The target is the leucine-rich repeat protein SHOC-2, or possibly one domain of it: MSFVPKEIQLLTNLMALYLDTNDLGEIPPEIGTLKNLRRLTLSNNSLQFLPAELAKLQNLQSLHLANNGFSTFPVVICQLLNLTFLDVSDNRIETIPPTIKQLRKLQTLLMMLNCIKVLPEEFCCLTKLSCLWLGNNELQELPVEFGNLIMLDWGYNYCSYNLEGNPLQRPPIEVCSGGPKDIKEYFSSFY

The starting design is a 64-residue minibinder: MSKFTVIKSPEDGRFFIYLNEEAARRGAPLISVDEDGELVVFSQDASDEEYAEALRLAAELLAQ

The site lies at the N-terminal end of the target sequence. Target residues A16, L17 and Y18 form a strand with an edge available for backbone hydrogen bonds. Beside it, a short helix and nearby loops present a mostly hydrophobic surface, including M1, F3, P5, I8, L10, L11 and L14, with the acidic E7 among them. The starting binder pairs its fourth strand (residues 37 to 41) with the target strand and lays its second helix across the neighboring surface.

All structures and outcomes here are computer predictions, and none has been measured in a lab.

## Candidate 1: V41→I

Binder V41 sits on the pairing strand, touching target M1 and L19 while its backbone hydrogen-bonds to Y18 and N22. With isoleucine, the design scores about level with the start, which remains the current lead. I41 makes the same contacts, so the extra carbon seems to fit without adding anything.

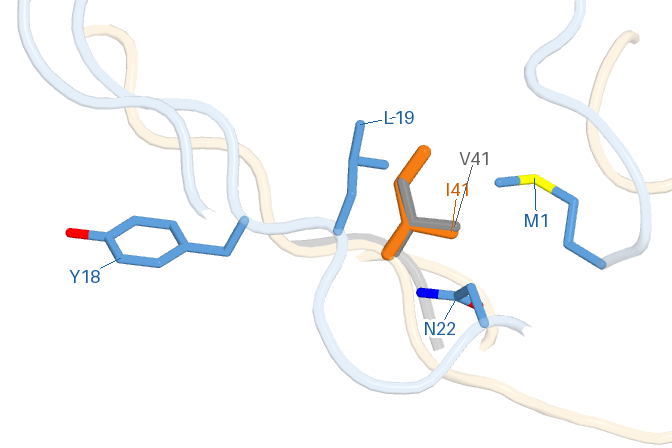
V41→I beside target M1, Y18, L19 and N22, with the old side chain in gray, the new one in orange and target residues in blue. In every panel, a dashed line is a polar contact in that particular model; some don't hold up in repeat predictions, and the text doesn't count them.

## Candidate 2: L39→M

In the middle of the same strand, binder L39 nestles among target L11, L14 and L17 and pairs its backbone with A16 and Y18. Methionine is predicted to stabilize the complex, and this candidate becomes the current lead.

M39 has the same partners, so the contacts alone do not explain the gain. A longer, unbranched and more flexible side chain may simply conform better to this hydrophobic cluster.

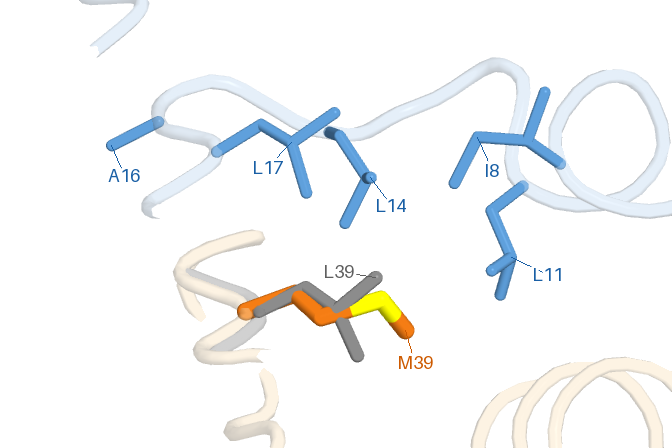
L39→M among target I8, L11, L14, A16 and L17.

## Candidate 3: L55→N

From the binder's second helix, L55 rests against target P5, I8 and E7. Asparagine is computed to be unfavorable, and leucine stays. The binder adopts a different pose, in which N55 hydrogen-bonds to target N44. A polar amide is probably a poor match for the greasy surface that leucine covers, leaving less to hold the helix in place.

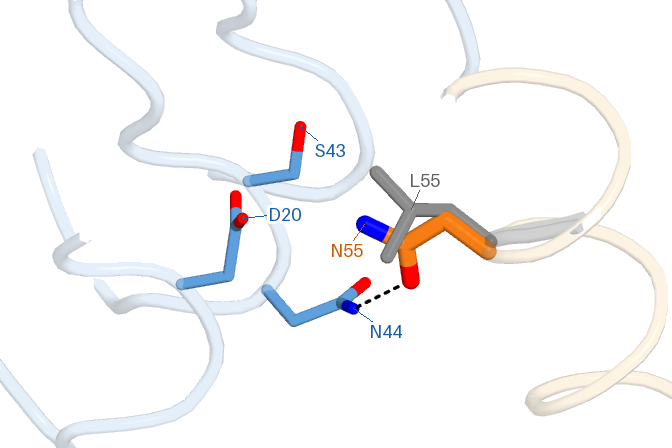
L55→N near target D20, S43 and N44, with the old binder laid onto the new pose.

## Candidate 4: S43→G

Binder S43, in the loop after the pairing strand, hydrogen-bonds to the backbone of target M1. It also touches target N22 and bonds to it through its own backbone. Glycine leaves predicted binding essentially unchanged, and the current lead keeps serine. Only the backbone bond to N22 survives, which suggests that the serine side chain contributes little.

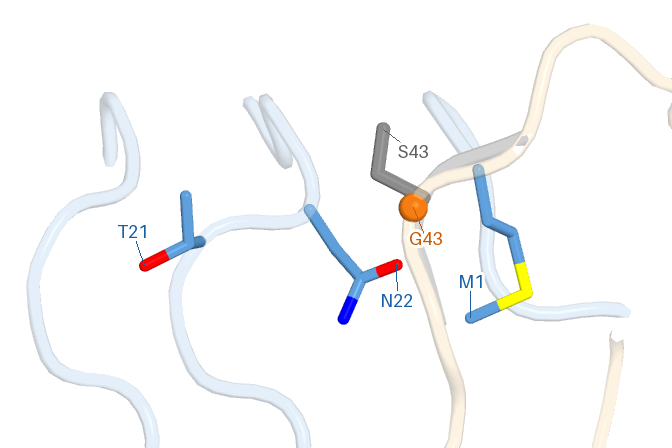
S43→G next to target M1, T21 and N22.

## Candidate 5: M39→P + D48→R

Binder M39 contacts target L11, L14 and L17 and pairs with A16 and Y18, while binder D48, on the second helix, touches target F3. The double mutant scores far below the current lead and is dropped.

The binder can no longer be placed reliably on the target, so there are no new contacts to read. Proline is a natural suspect, since it lacks the backbone NH used in strand pairing, but this candidate alone cannot separate the two mutations.

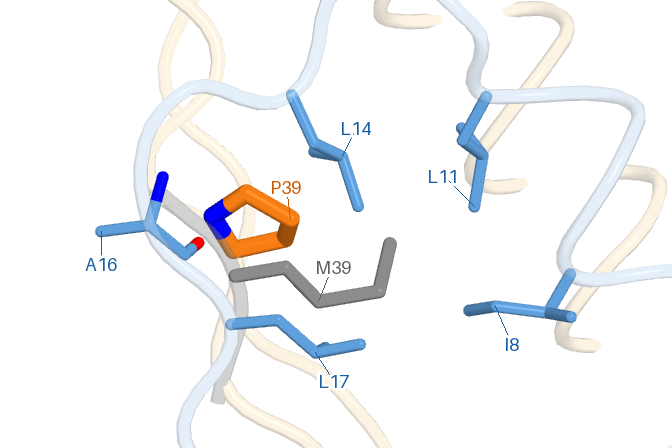
M39→P with target I8, L11, L14, A16 and L17, the variant overlaid on the earlier design's pose.

## Candidate 6: A52→V

Binder A52 points from the second helix toward target P5 and E7. Valine is predicted to weaken binding and is not kept. V52 still touches both residues, but binder L55 loses its contact with target I8. The branched side chain may prop the helix away from the surface, and valine is also less suited to helices than alanine.

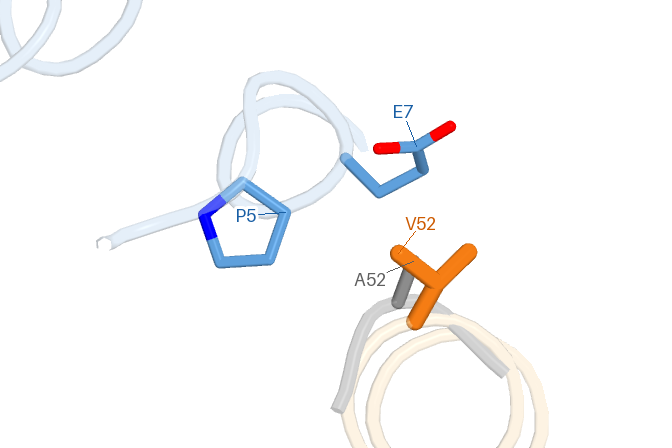
A52→V facing target P5 and E7.

## Candidate 7: D48→R

This time binder D48, which lies against target F3, changes on its own. The mutation is computed to be favorable and joins M39 in the current lead.

R48 also touches F3. Its long side chain and flat guanidinium group may cover an aromatic ring better than a short carboxylate can, though the charge reversal could matter too. The result also points to proline as the cause of the loss in candidate 5.

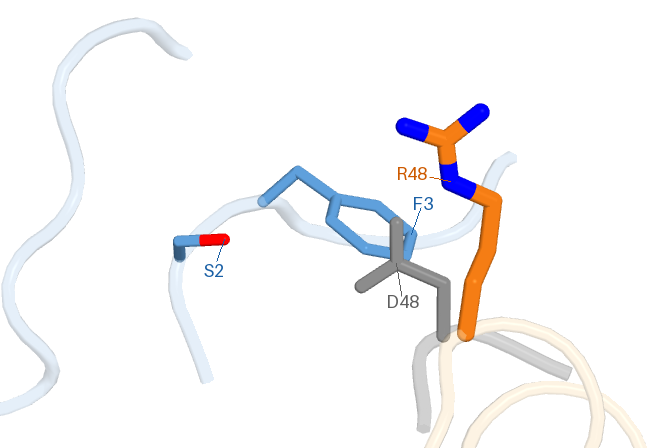
D48→R alongside target S2 and F3.

## Candidate 8: A52→L

Leucine now replaces binder A52 opposite target P5 and E7. It is predicted to destabilize the complex severely, so alanine stays. L52 reaches the same residues, but binder R56 no longer lies snugly against target E7. Leucine is comfortable in helices, which makes bulk the likelier problem: there seems to be little room here for more than a methyl group.

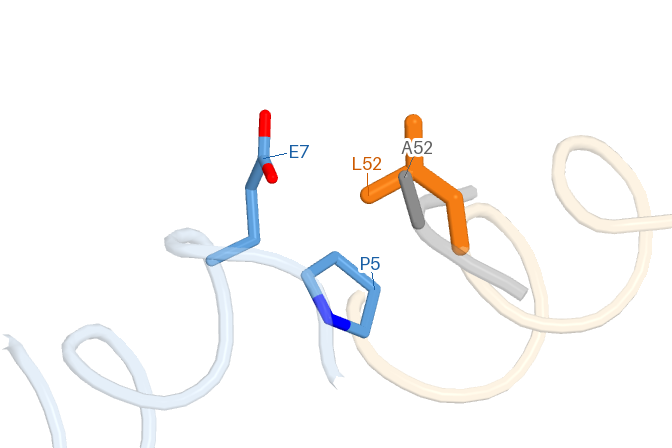
A52→L opposite target P5 and E7.

## Candidate 9: P10→T + V41→I

Binder P10 lies in a loop with no consistent target contact, and binder V41 touches target M1 and L19. Together the mutations score above the current lead, and both are carried forward.

T10 also has no regular partner on the target. I41 keeps valine's contacts and backbone bonds and now reaches target L17 as well. Fuller hydrophobic packing could explain the gain, but V41→I alone is neutral in the starting design and P10→T is not tested separately, so neither can take the credit.

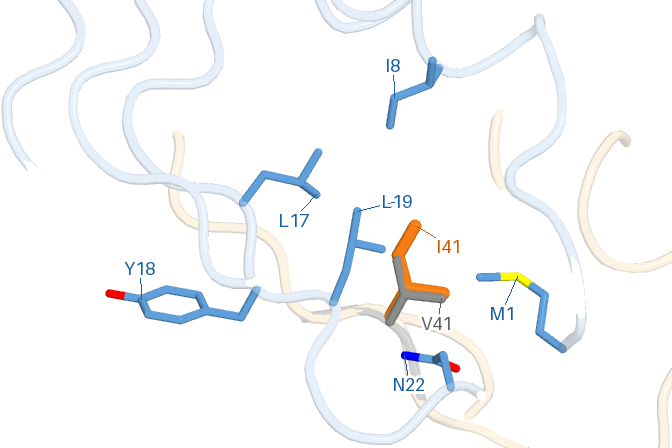
V41→I surrounded by target M1, I8, L17, Y18, L19 and N22.

## Candidate 10: M39→T

Threonine takes the place of binder M39 among target L11, L14 and L17. Predicted binding weakens sharply, and the current lead retains methionine. T39 preserves the strand pairing and touches the same leucines, while binder A59 loses contact with target L11. A short, partly polar side chain probably fills the cluster poorly, and intact backbone bonds do not appear to make up for that.

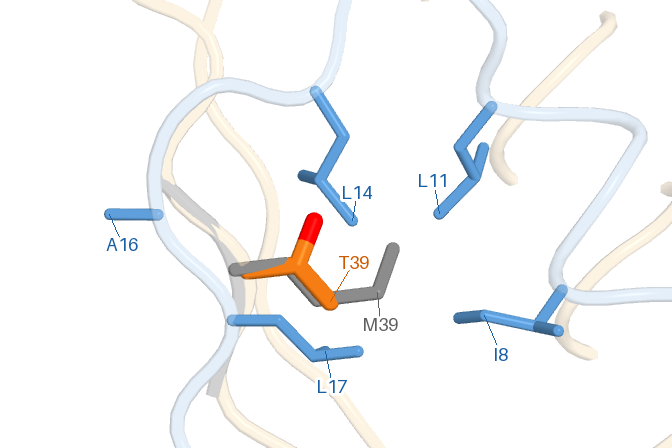
M39→T amid target I8, L11, L14, A16 and L17.

## Candidate 11: A58→K

Binder A58, on the second helix, only grazes target L11. Lysine is computed to be highly unfavorable and is discarded. The prediction settles on no dependable binding arrangement, so contacts offer no explanation. One possibility is that a long, charged side chain cannot be accommodated so close to the target's leucines.

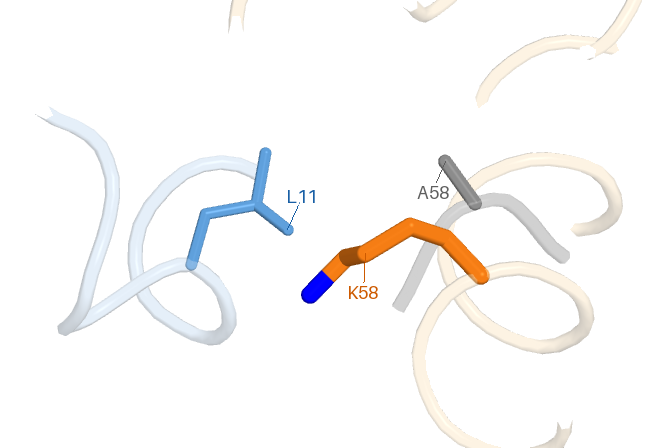
A58→K near target L11.

## Candidate 12: G37→I

At the start of the pairing strand, binder G37 forms backbone hydrogen bonds with target M15 and A16. The isoleucine variant scores far below the current lead, so glycine remains.

The contacts do not account for this: I37 keeps those bonds and gains contact with target N13 and M15, and binder E38 picks up target Y18. Glycine may allow a backbone shape or a close approach that becomes strained with a branched side chain.

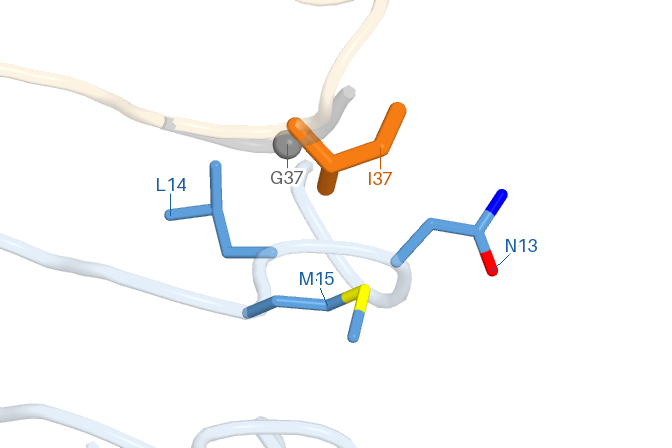
G37→I beside target N13, L14 and M15.

## Candidate 13: A52→G + R56→G

Binder A52 touches target P5 and E7. One helical turn along, R56 lies against target E7 and L10 and forms a salt bridge with E7. Changing both to glycine is predicted to destabilize the complex greatly, and neither mutation is kept.

G52 only brushes P5 and E7, G56 hardly reaches L10, and the salt bridge is gone. Lost packing, lost charge pairing and a floppier helix could all contribute, in shares this pair cannot reveal.

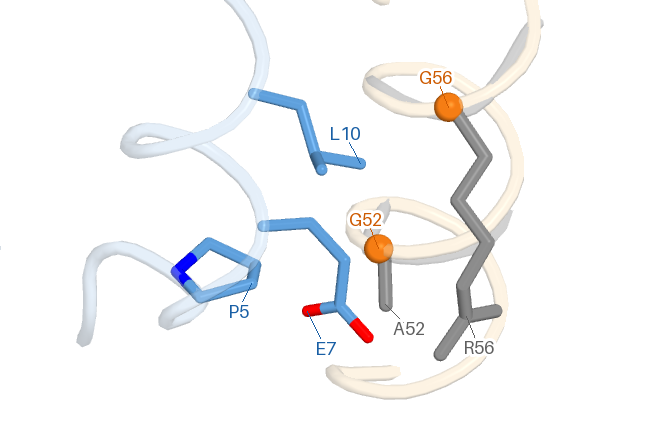
A52→G + R56→G with target P5, E7 and L10.

## Candidate 14: A59→M

Farther along the second helix, binder A59 meets target L10 and L11. Methionine is computed to be unfavorable, leaving the current lead as it is. M59 touches the same leucines and finds no new partner. Alanine may already fill the available space, so that added bulk is a burden even in hydrophobic surroundings.

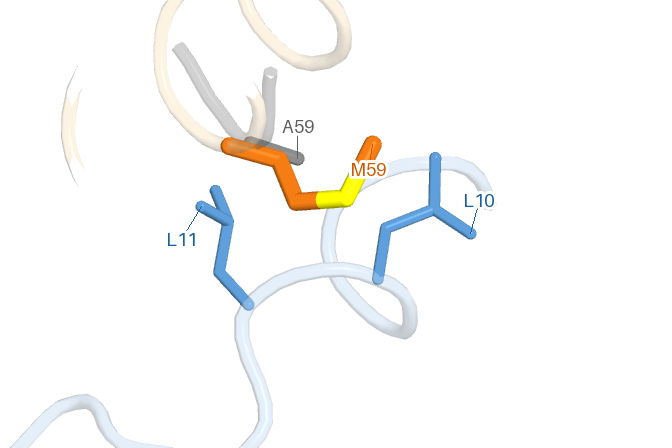
A59→M against target L10 and L11.

## Candidate 15: I7→E + R26→E

Binder I7 is on the first strand and binder R26 on the first helix, and neither keeps up any contact with the target. The pair is predicted to strengthen binding, and both glutamates enter the current lead.

Neither new residue contacts the target consistently, so the interface gives no direct explanation. The binder becomes more negative, which might affect its own fold or its longer-range electrostatics. Either mutation, or both, could be responsible.

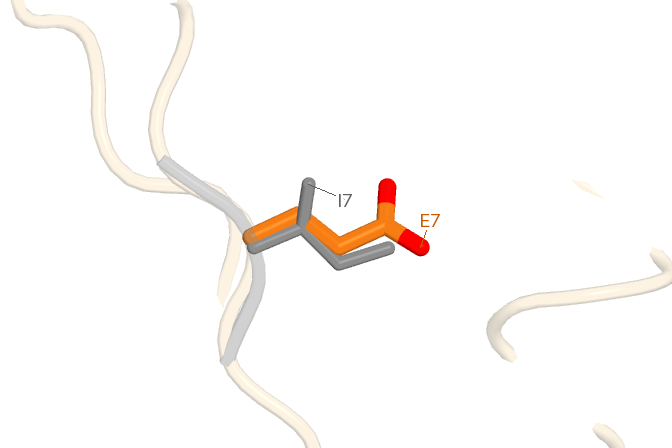
The binder's I7→E mutation, with no target residue close enough to draw.

## Candidate 16: A58→G + L62→V

Binder A58 and L62, toward the end of the second helix, each make only glancing contact with target L11. This candidate scores below the current lead and is set aside. G58 and V62 still skim L11, so the contacts change little. Both replacements favor helices less than the originals, and a less stable helix end is a plausible cause.

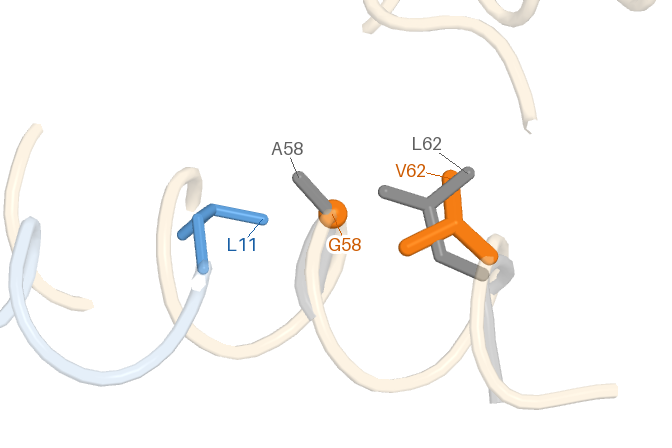
A58→G + L62→V around target L11.

## Candidate 17: Y51→N

Binder Y51 extends from the second helix to cover target M1 and P5. Asparagine is predicted to destabilize the complex, and tyrosine stays. N51 still reaches both residues, but binder S43 loses its hydrogen bond to the M1 backbone. Since candidate 4 gives up that bond at no clear cost, the likelier reason is the loss of the broad aromatic ring over nonpolar neighbors.

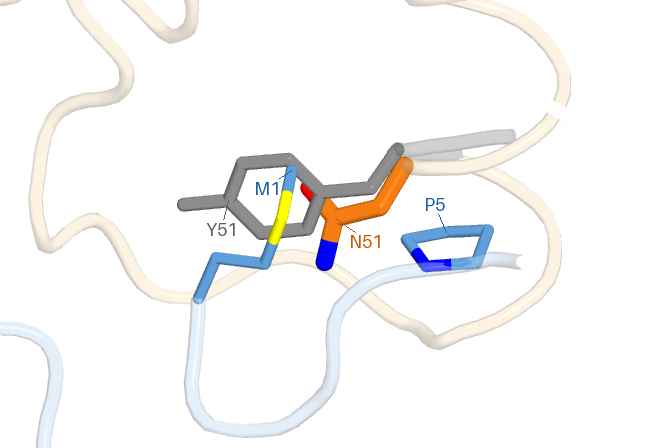
Y51→N next to target M1 and P5.

## Candidate 18: A52→V

Valine returns at binder A52, still facing target P5 and E7, in a design that has changed elsewhere since candidate 6. Once again it is computed to be unfavorable and is not kept. V52 holds its own contacts, but binder Y51 loses target P5 and binder R56 loses target L10. As with the earlier enlargements here, neighbors give up contacts, consistent with the helix being nudged out of position.

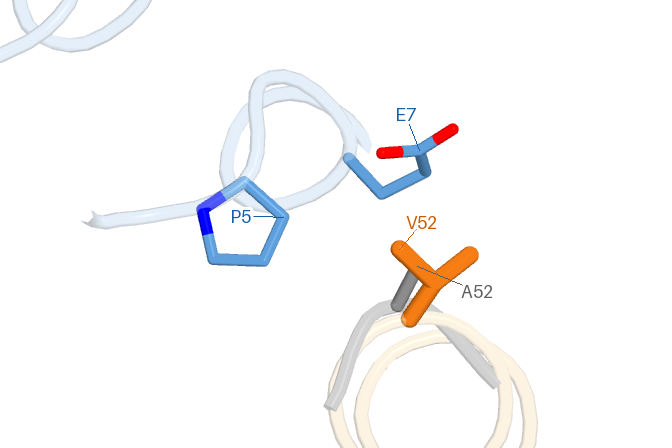
A52→V with target P5 and E7.

## What this target wants from a binder

The best design overall is candidate 15, which carries I7→E + P10→T + R26→E + L39→M + V41→I + D48→R. It scores far above the start, and its interface is predicted with confidence.

Its sequence is: MSKFTVEKSTEDGRFFIYLNEEAAREGAPLISVDEDGEMVIFSQDASREEYAEALRLAAELLAQ

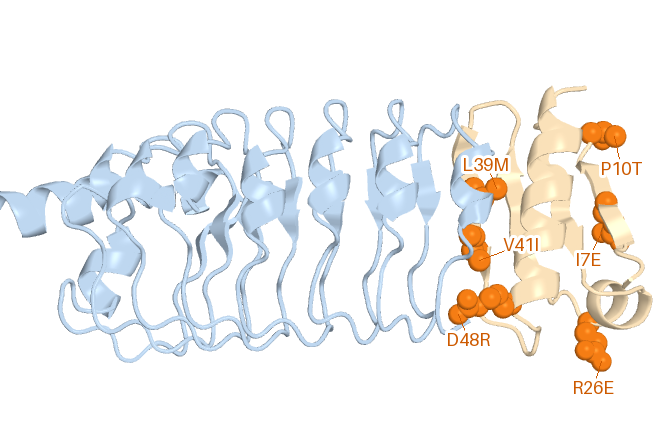
The whole final complex, with the target in pale blue, the binder in pale orange and the side chains that differ from the start as orange spheres.

The predictions favor a binder strand, positions 37 to 41, whose backbone pairs with target M15, A16 and Y18. Glycine is preferred to isoleucine at its start. At binder position 39, methionine is the best of the residues tried against target L11, L14 and L17, suggesting a need for a long, flexible hydrophobic side chain. Position 41 accepts valine or isoleucine against target M1 and L19, while the side chain at 43 seems dispensable.

On the binder's second helix, the predictions favor large and small residues in particular places. R48 lies against target F3, aromatic Y51 covers M1 and P5, hydrophobic L55 meets P5 and I8, and R56 forms a salt bridge with target E7, although R56 is never changed alone. Alanine is preferred at binder positions 52, 58 and 59, where space appears limited.

The changes to avoid, by these predictions, are proline or threonine at binder position 39, bulk at 37 or the alanine positions, small polar replacements at 51 and 55, and probably glycine within the helix. Mutations away from the interface also appear in improved designs, though the contacts do not show what they contribute.